# Fitting a nanobody to the helical face of a lipid-transfer protein

The chemical problem at this site was how to cover a patch of mixed character. The target, a non-specific lipid-transfer protein from the Solanaceae, presented helices and nearby loops on which cysteine, alanine, isoleucine and phenylalanine lay beside polar and charged side chains. A binder had to bury the greasy parts without leaving the polar ones short of partners.

Target sequence: MAKILIALFALSLILGQTNADIQCSDVISKVSSCEGYLLGKVAAPSPNCCFGLQDLAKVADDSQPDRQTICQCFKAAMQTFPVDFQKAKQLPQICHFKSTIPIEPNVDCSK

Starting nanobody: QVQLQESGGGLVQPGGSLRLSCAASGSISSFAWLGWYRQPPGKQREWVATIFSDGGIRYADSVKGRFAISRDNAKNTVYLQMNDLKPEDTAVYYCNAFKGLELSWGQGTQVTVSS

Backbone model:
């Protein structure tokens, strides 16, 4: 019994590494404070915008499936909303995070 | 892949109203967002309105206060109530949805505002 439960627990940890945990609703929630900056209504991102982007950058760095989900969510958002792409491309420098996901409407998320 | 079908377009005089409907082939309660876009004659598609999974709603500045997006989860349908219509609202209106990491678009419905 105990050896089987230990084996099942270990297998679930391994399998958990292959699935995305983040959902696009979480991504949108974390960057909702960026709306004014990305739509050209304010000149600089708020602190909460930068914190949300830093959280997503860490999630993307820690998990390839989550990175794929974040990328697809950003791609869909850039194709859906009137995002200022030039301002969006400045966010990694302004908010001090490493961008592993290109901020482009035609990004290839399979990389 | 979710299938989306718009209806309710037509010819209306300035100041009039129309209600667009967008029927989805599956449950809309699990979408990350649902919304409306439009393409005016000879112009690129432009965003109109979005409703997010948490109930948050956003509008383009050009329609704010005149248009209202809503949904009926039981009917898997999204609505766009368009009031105080103007000639510049003339366009093909498309609904869209983001579900399952796929962005889906409807076929479009024509709205023409002309005296």
């Amino acid at each position: 019994m105990a050896k089987i439960l230990i084996a099942l627990f270990a297998l679930s940890l391994i399998l958990g590494q292959t699935n995305a945990d983040i959902q696009c609703s979480d991504v949108i929630s974390k960057v909702s404070s960026c709306e004014g900056y990305l739509l050209g209504k304010v000149a600089a991102p708020s602190p909460n915008c930068c914190f949300g982007l830093q959280d997503l950058a860490k999630v993307a760095d820690d998990s390839q499936p989550d990175r794929q989900t974040i990328c697809q969510c950003f791609k869909a958002a850039m194709q859906t909303f009137p995002v200022d792409f030039q301002k969006a491309k400045q966010l990694p420098q302004i908010c001090h995070f490493k961008s592993t996901i290109p901020i482009e409407p035609n990004v290839d998320c399979s990389k | 892949q979710v299938q989306l079908q718009e209806s309710g377009g037509g010819l209306v005089q300035p100041g009039g109203s129309l209600r667009l409907s967008c029927a989805a082939s599956g449950s809309i309660s699990s979408f990350a967002w649902l919304g409306w876009y439009r393409q005016p004659p000879g112009k690129q598609r432009e965003w109109v309105a979005t409703i997010f999974s948490d109930g948050g709603i956003r509008y383009a500045d050009s329609v704010k206060g005149r248009f209202a997006i809503s949904r009926d989860n039981a009917k898997n349908t999204v609505y766009l109530q368009m009031n105080d219509l103007k000639p510049e609202d003339t366009a093909v209106y498309y609904c869209n949805a983001f579900k399952g990491l796929e962005l889906s678009w409807g076929q479009g419905t024509q709205v023409t505002v002309s005296s």

Every structure here was modelled, and calculation rather than experiment decided whether binding rose, fell or held. Numbering runs sequentially along each chain and follows no antibody scheme.

In the starting model, the binder's W33, W47, T50 and F52 surrounded the target's F81, while F98 and L101 in CDR3 lay against helical surface. Binder R58 and D61 formed salt bridges with target E35 and K41, respectively. Each mutant was compared with the parent sequence, meaning the best design up to that point.

## Mutant 1: A32→M and W33→Y

Both mutations fell in CDR1, where A32 rested on target C24 and W33 spanned target C24, I28, A76, A77, T80 and F81. After the pair went in, predicted affinity dropped below that of the parent sequence. No reliable pose emerged. Tyrosine may have covered too little of the indole's footprint, or methionine may have crowded the space beside it.

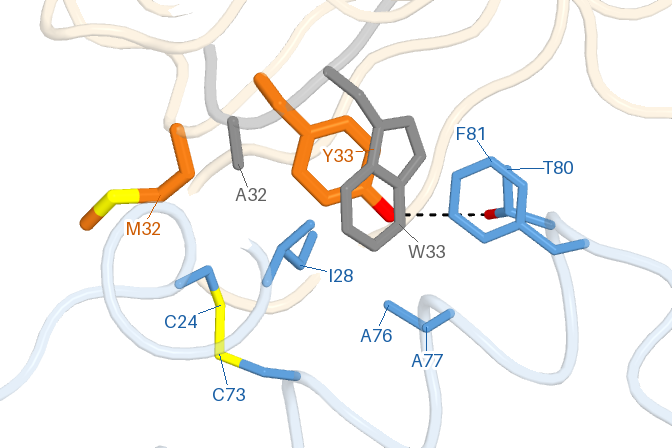
W33→Y and A32→M near target C24, I28 and F81, with old side chains gray, new ones orange and target residues blue. These views use one predicted model apiece and draw its polar contacts as dashes; the text counts only contacts that most of the models share.

## Mutant 2: W33→L and L101→T

This mutant put leucine in place of the same tryptophan and shortened CDR3's L101, which lay against target T69 and Q72. When both were introduced, the model pointed to looser binding. The complex could not be placed with confidence. Leucine is hydrophobic but lacks a broad, flat ring, which could explain the loss, although threonine's share was unknown.

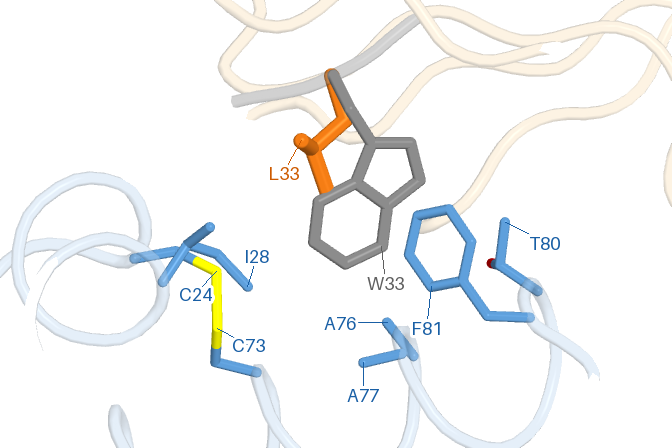
W33→L, overlaid on the earlier pose, near target I28, A76, A77 and F81.

## Mutant 3: W33→L and S53→D

Here W33→L was paired with an acid at CDR2's S53, which only grazed target S25. Scored against the target, the variant showed a predicted loss in affinity, again without a dependable pose. With different partners, every replacement of W33 had now lost, suggesting that the hydrophobic patch needed the large ring.

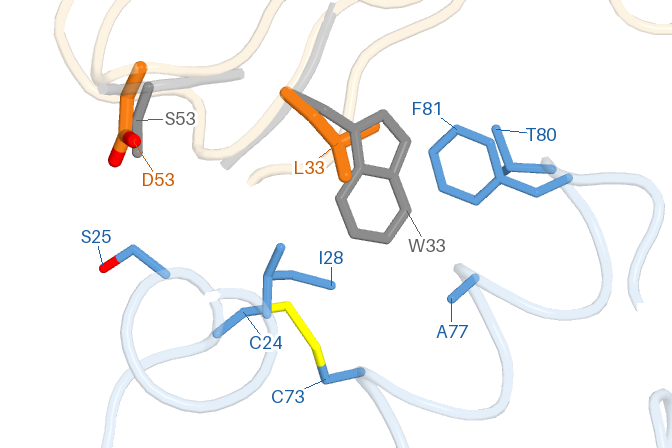
W33→L and S53→D, overlaid on the earlier pose, near target S25, I28 and F81.

## Mutant 4: F52→I and N96→Y

CDR2's F52 leaned on target I28 and F81, whereas CDR3's N96 just brushed target T80. With isoleucine and tyrosine in their places, the computed binding outlook was negative. The pose was too uncertain to interpret. Losing an aromatic neighbour for the target's F81 and forcing a ring in near its T80 were both plausible costs.

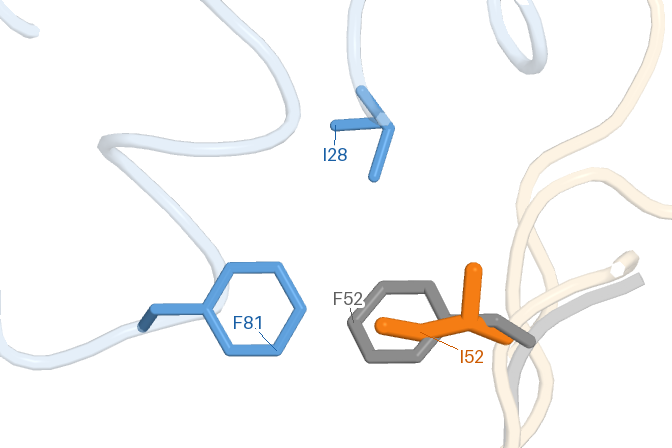
F52→I, overlaid on the earlier pose, beside target I28 and F81.

## Mutant 5: S53→K and L103→K

Lysines replaced S53, near target S25, and CDR3's L103, which skimmed target A76, Q79 and T80. Computationally, this binder compared unfavorably with the parent sequence. No trustworthy arrangement was found. Neither old residue had touched an acidic group, so the new charges may have had nothing to offset partial burial.

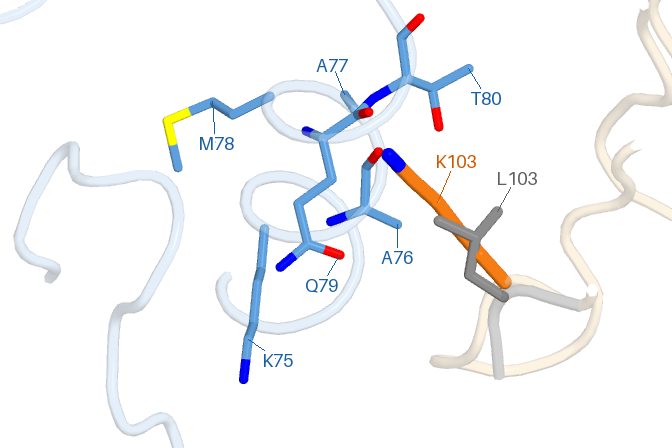
L103→K, overlaid on the earlier pose, near target K75, A76, Q79 and T80.

## Mutant 6: N96→R and L101→K

These mutations placed positive charges in CDR3, where N96 had skirted target T80 and L101 had covered target T69 and Q72. After the swap, the binder was expected to have lower affinity. Its position on the target was unresolved. Long cationic side chains probably suited these neutral neighbours poorly, and the parent sequence remained the starting design.

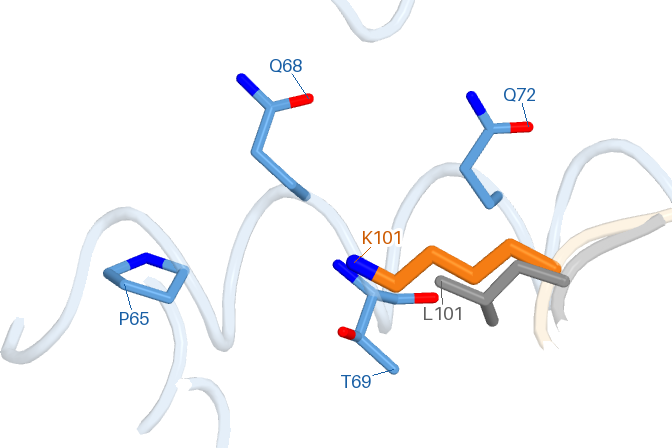
L101→K, overlaid on the earlier pose, near target Q68, T69 and Q72.

## Mutant 7: A32→V and G56→S

A32 sat against target C24, while CDR2's G56 had no persistent contact with the target. Introducing valine and serine gave tighter predicted binding, and this mutant became the parent sequence.

V32 still packed against target C24, W33 gave up its own contact with that cysteine, and S56 stayed off the interface. Valine may have filled the space more snugly, or serine may have steadied the loop. The contacts did not settle which mattered.

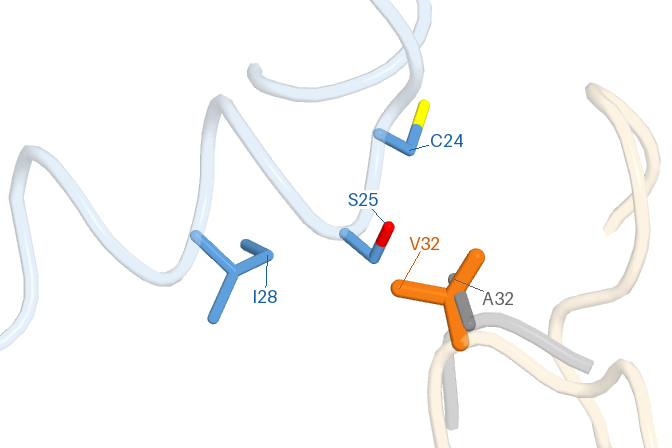
A32→V beside target C24, S25 and I28.

## Mutant 8: I57→L and L101→T

CDR2's I57 made no lasting target contact, and in the new parent sequence L101 only grazed target C24, T69 and Q72. Assessed against the target, the variant showed a computed gain in affinity, so both mutations were carried forward.

T101 packed against target Q72 and hydrogen-bonded to it, while L57 remained out of contact. A compact hydroxyl-bearing residue plausibly matched glutamine better than a loosely seated leucine, though an indirect effect of L57 was possible. In hindsight, W33→L looked the likelier liability in mutant 2.

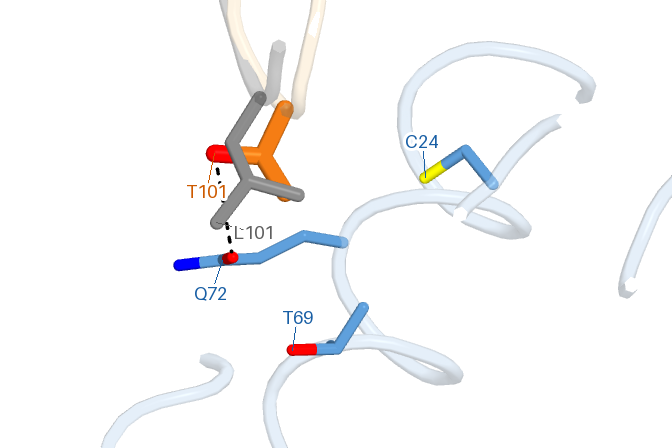
L101→T beside target C24, T69 and Q72.

## Mutant 9: T50→W and L103→T

CDR2's T50 touched target F81, and L103 lay lightly over target A76, Q79 and T80. For tryptophan and threonine at these positions, the predicted outlook was strongly negative. Modelling yielded no convincing complex. The target's F81 already had several aromatic neighbours, so another large ring may not have fitted.

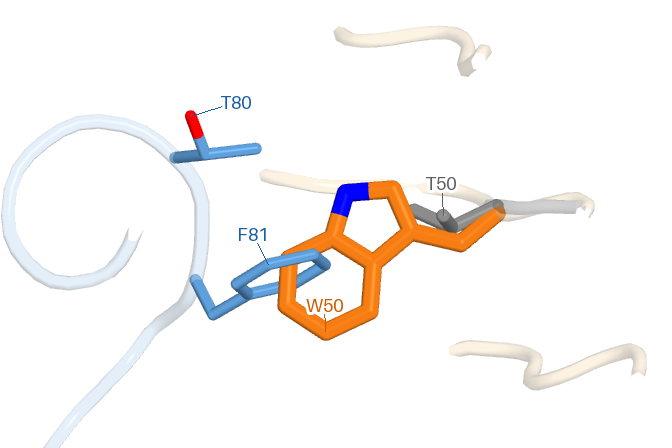
T50→W, overlaid on the earlier pose, beside target T80 and F81.

## Mutant 10: N96→G and F98→Y

One mutation removed the N96 side chain near target T80. The other added a hydroxyl to F98, which packed against target C24, C73 and A76. In the calculation, this binder bound far less favorably than the parent sequence, and its pose was uncertain. Glycine could have loosened CDR3, and the hydroxyl could have been unwelcome on a nonpolar patch.

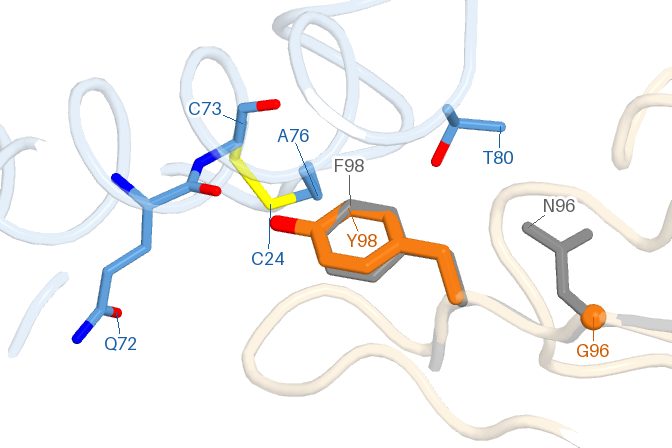
F98→Y and N96→G, overlaid on the earlier pose, near target C24, C73, A76 and T80.

## Mutant 11: N96→G and L103→I

N96→G returned, this time with an isomer of L103, the leucine at the edge of target A76, Q79 and T80. After these mutations, modelled affinity fell sharply. No credible pose remained. The shared glycine suggested that N96 mattered more than its faint contact with target T80 implied, perhaps by shaping CDR3, although isoleucine's branching could also have interfered.

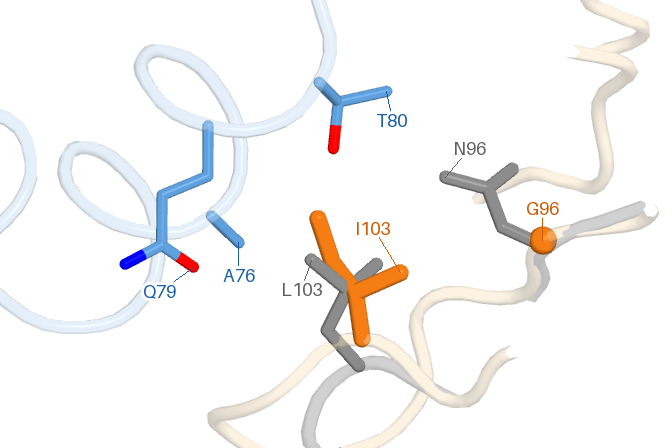
L103→I and N96→G, overlaid on the earlier pose, near target A76, Q79 and T80.

## Mutant 12: T50→L and F52→L

Leucines replaced two CDR2 residues that both touched target F81, with F52 also reaching target I28. With the pair introduced, the prediction was much looser binding. The docking geometry was unreliable. Shape probably counted for more than hydrophobicity alone, since the mutations enlarged one side of the pocket and took a ring from the other.

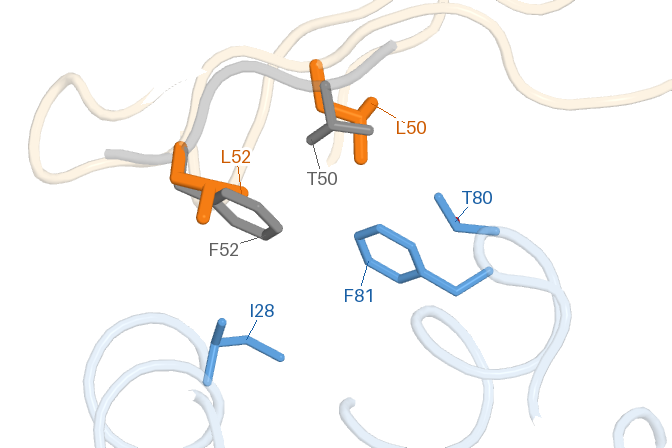
T50→L and F52→L around target I28, T80 and F81.

## Mutant 13: T50→F and F52→M

The same residues flanking target F81 were changed, in effect moving the ring from position 52 to 50. Scored against the target, the variant had a large predicted loss in affinity.

F50 packed against target T80 and F81, but M52 left F81 and scarcely reached I28. Binder V32 picked up target S25 and I28. Meanwhile, binder Y37 lost a hydrogen bond that it made to the target's F81 backbone in the parent sequence, R58 stopped packing against target E35, and K64 moved away from the like-charged target K41. These scattered changes suggested that the binder had shifted to accommodate the ring, at a net cost.

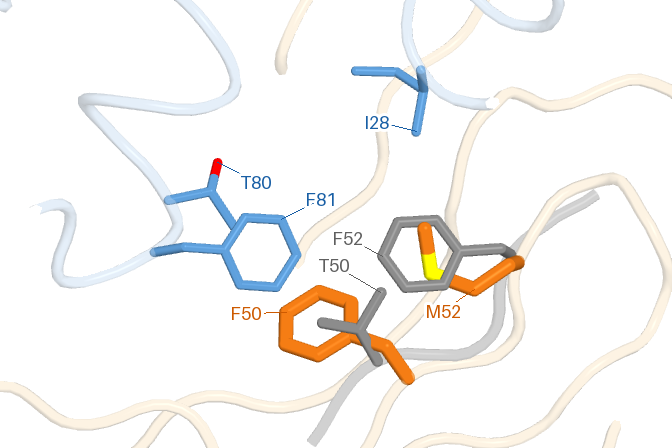
T50→F and F52→M around target I28, T80 and F81.

## Mutant 14: V32→I and T101→S

These mutations added a carbon to V32, against target C24, and took one from T101, the hydrogen-bond partner of target Q72. The computed outlook was markedly negative.

I32 spread over target C24, S25 and I28. S101 still touched target Q72 but without the hydrogen bond, and binder Y37 lost its bond to the target's F81 backbone. Broader contact did not translate into a better prediction. Isoleucine may have been too bulky, like methionine earlier, or serine too mobile to hold its hydroxyl in place.

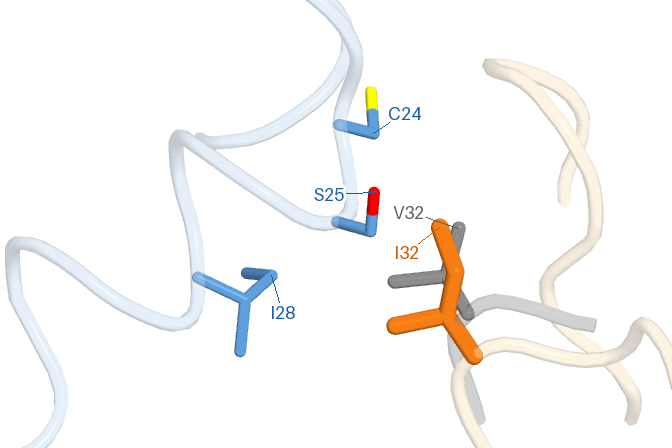
V32→I beside target C24, S25 and I28.

## Mutant 15: T50→I and N96→L

Hydrophobic residues of similar shape replaced T50, against target F81, and N96, close to target T80. Computationally, the binder fell far behind the parent sequence. It had no well-defined pose. Every replacement at either position had been part of a losing pair, consistent with a need for small polar residues there, though none was tested alone.

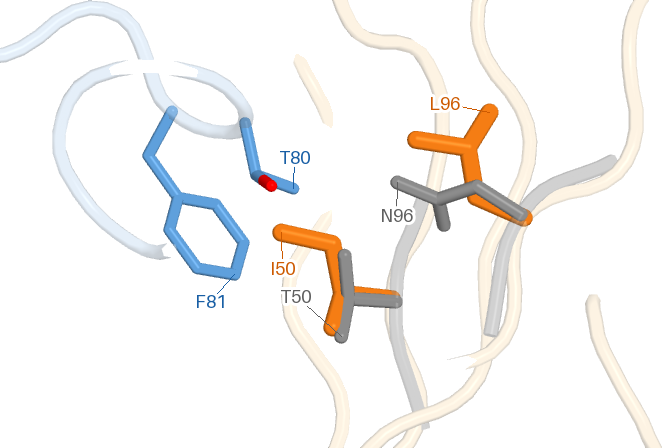
T50→I and N96→L, overlaid on the earlier pose, near target T80 and F81.

## Mutant 16: S53→I and L103→N

Both old residues were peripheral, with S53 brushing target S25 and L103 grazing target A76, Q79 and T80. After these mutations, the binder showed a predicted gain in affinity and became the new parent sequence.

N103 packed against target A76 and hydrogen-bonded to T80, while I53 still made only glancing contact with target S25. The amide may have offered a reach and polarity that lysine, threonine and isoleucine had not, although I53 could have contributed. Binder Y37 lost its bond to the target's F81 backbone here too, so that loss alone was a poor explanation for mutants 13 and 14.

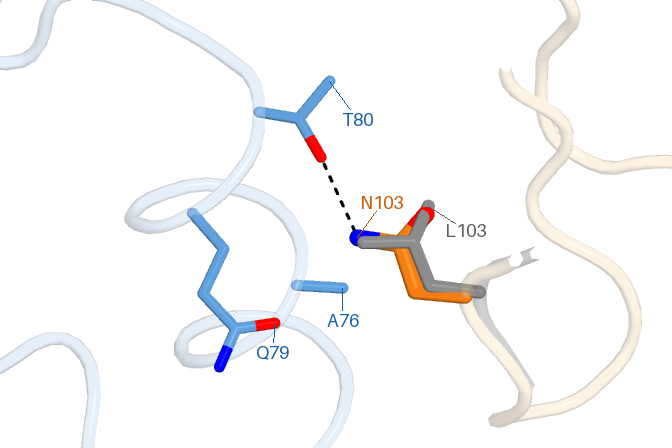
L103→N beside target A76, Q79 and T80.

## Mutant 17: F98→Y and T101→M

F98 covered target C24, C73 and A76, and T101 now packed against target Q72 without a hydrogen bond. Introducing tyrosine and methionine led to much looser modelled binding.

Y98 kept target C24 and A76 but lost C73, while M101 reached both T69 and Q72. The hydroxyl may have displaced the ring from its nonpolar seat, which would also fit mutant 10. Methionine's extra reach either failed to compensate or added to the cost.

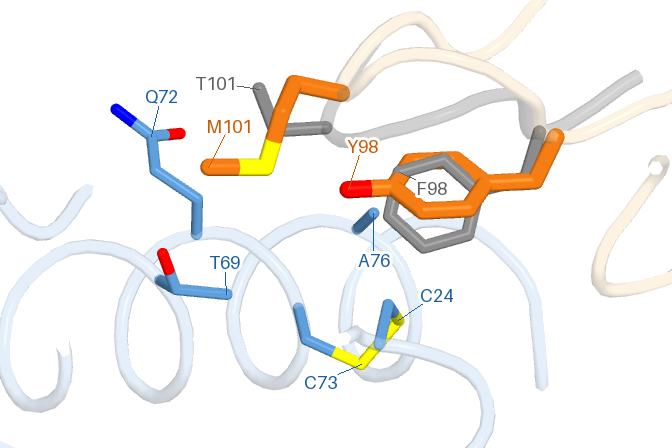
F98→Y and T101→M near target C24, T69, Q72, C73 and A76.

## Mutant 18: R58→F and F98→S

CDR2's R58 packed against target E35 and formed a salt bridge with it, while F98 lay on target C24, C73 and A76. Evaluated against the target, the variant showed a steep computed loss in affinity. No pose could be trusted. Phenylalanine could not pair with the acid and serine could not cover the hydrophobic patch, so either mutation might have been responsible.

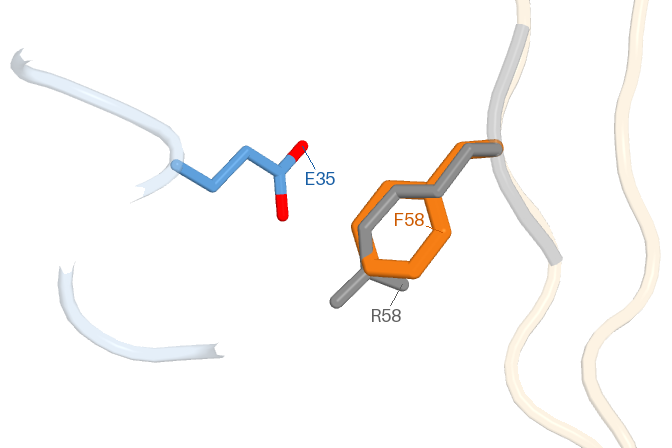
R58→F, overlaid on the earlier pose, beside target E35.

## What this target wants from a binder

The best design overall was mutant 16, carrying A32→V, S53→I, G56→S, I57→L, L101→T and L103→N. It was predicted to bind far better than the starting nanobody, with moderate confidence in the modelled interface.

Final sequence: QVQLQESGGGLVQPGGSLRLSCAASGSISSFVWLGWYRQPPGKQREWVATIFIDGSLRYADSVKGRFAISRDNAKNTVYLQMNDLKPEDTAVYYCNAFKGTENSWGQGTQVTVSS

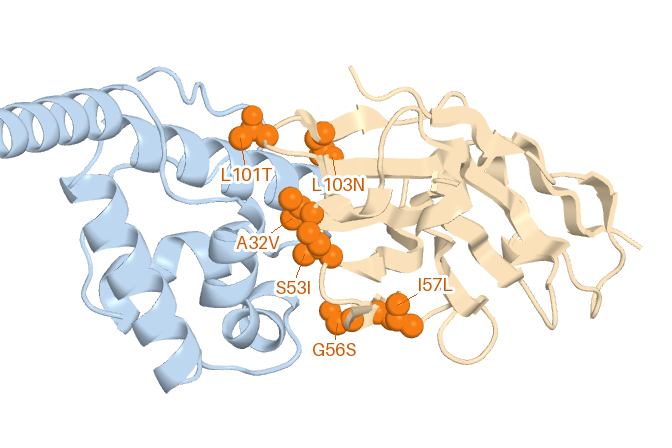
The whole final complex, with the target pale blue, the binder pale orange and side chains that differ from the start as orange spheres.

The predictions favored keeping an aromatic core: binder W33 across target I28, A76, A77, T80 and F81, F52 against I28 and F81, and F98 on C24, C73 and A76. A small T50 and framework W47 completed the surroundings of the target's F81. Binder Y37 hydrogen-bonded to the target's T80 backbone, and R58 and D61 kept their salt bridges with target E35 and K41. W47, Y37 and D61 were never varied.

Around that core, the models preferred compact side chains matched to their neighbours: valine at binder position 32 against target C24, threonine at 101 against Q72, and asparagine at 103 bonding to T80. Binder I53, S56 and L57 came along with these gains but had no clear role in the contacts.

The predictions argued against replacing the core rings, enlarging T50, going beyond valine at 32, changing N96, or adding charge at 53, 101 or 103. Because mutations always came in pairs, each preference remained an inference, but together they favored an intact aromatic centre with a closely fitted, partly polar rim.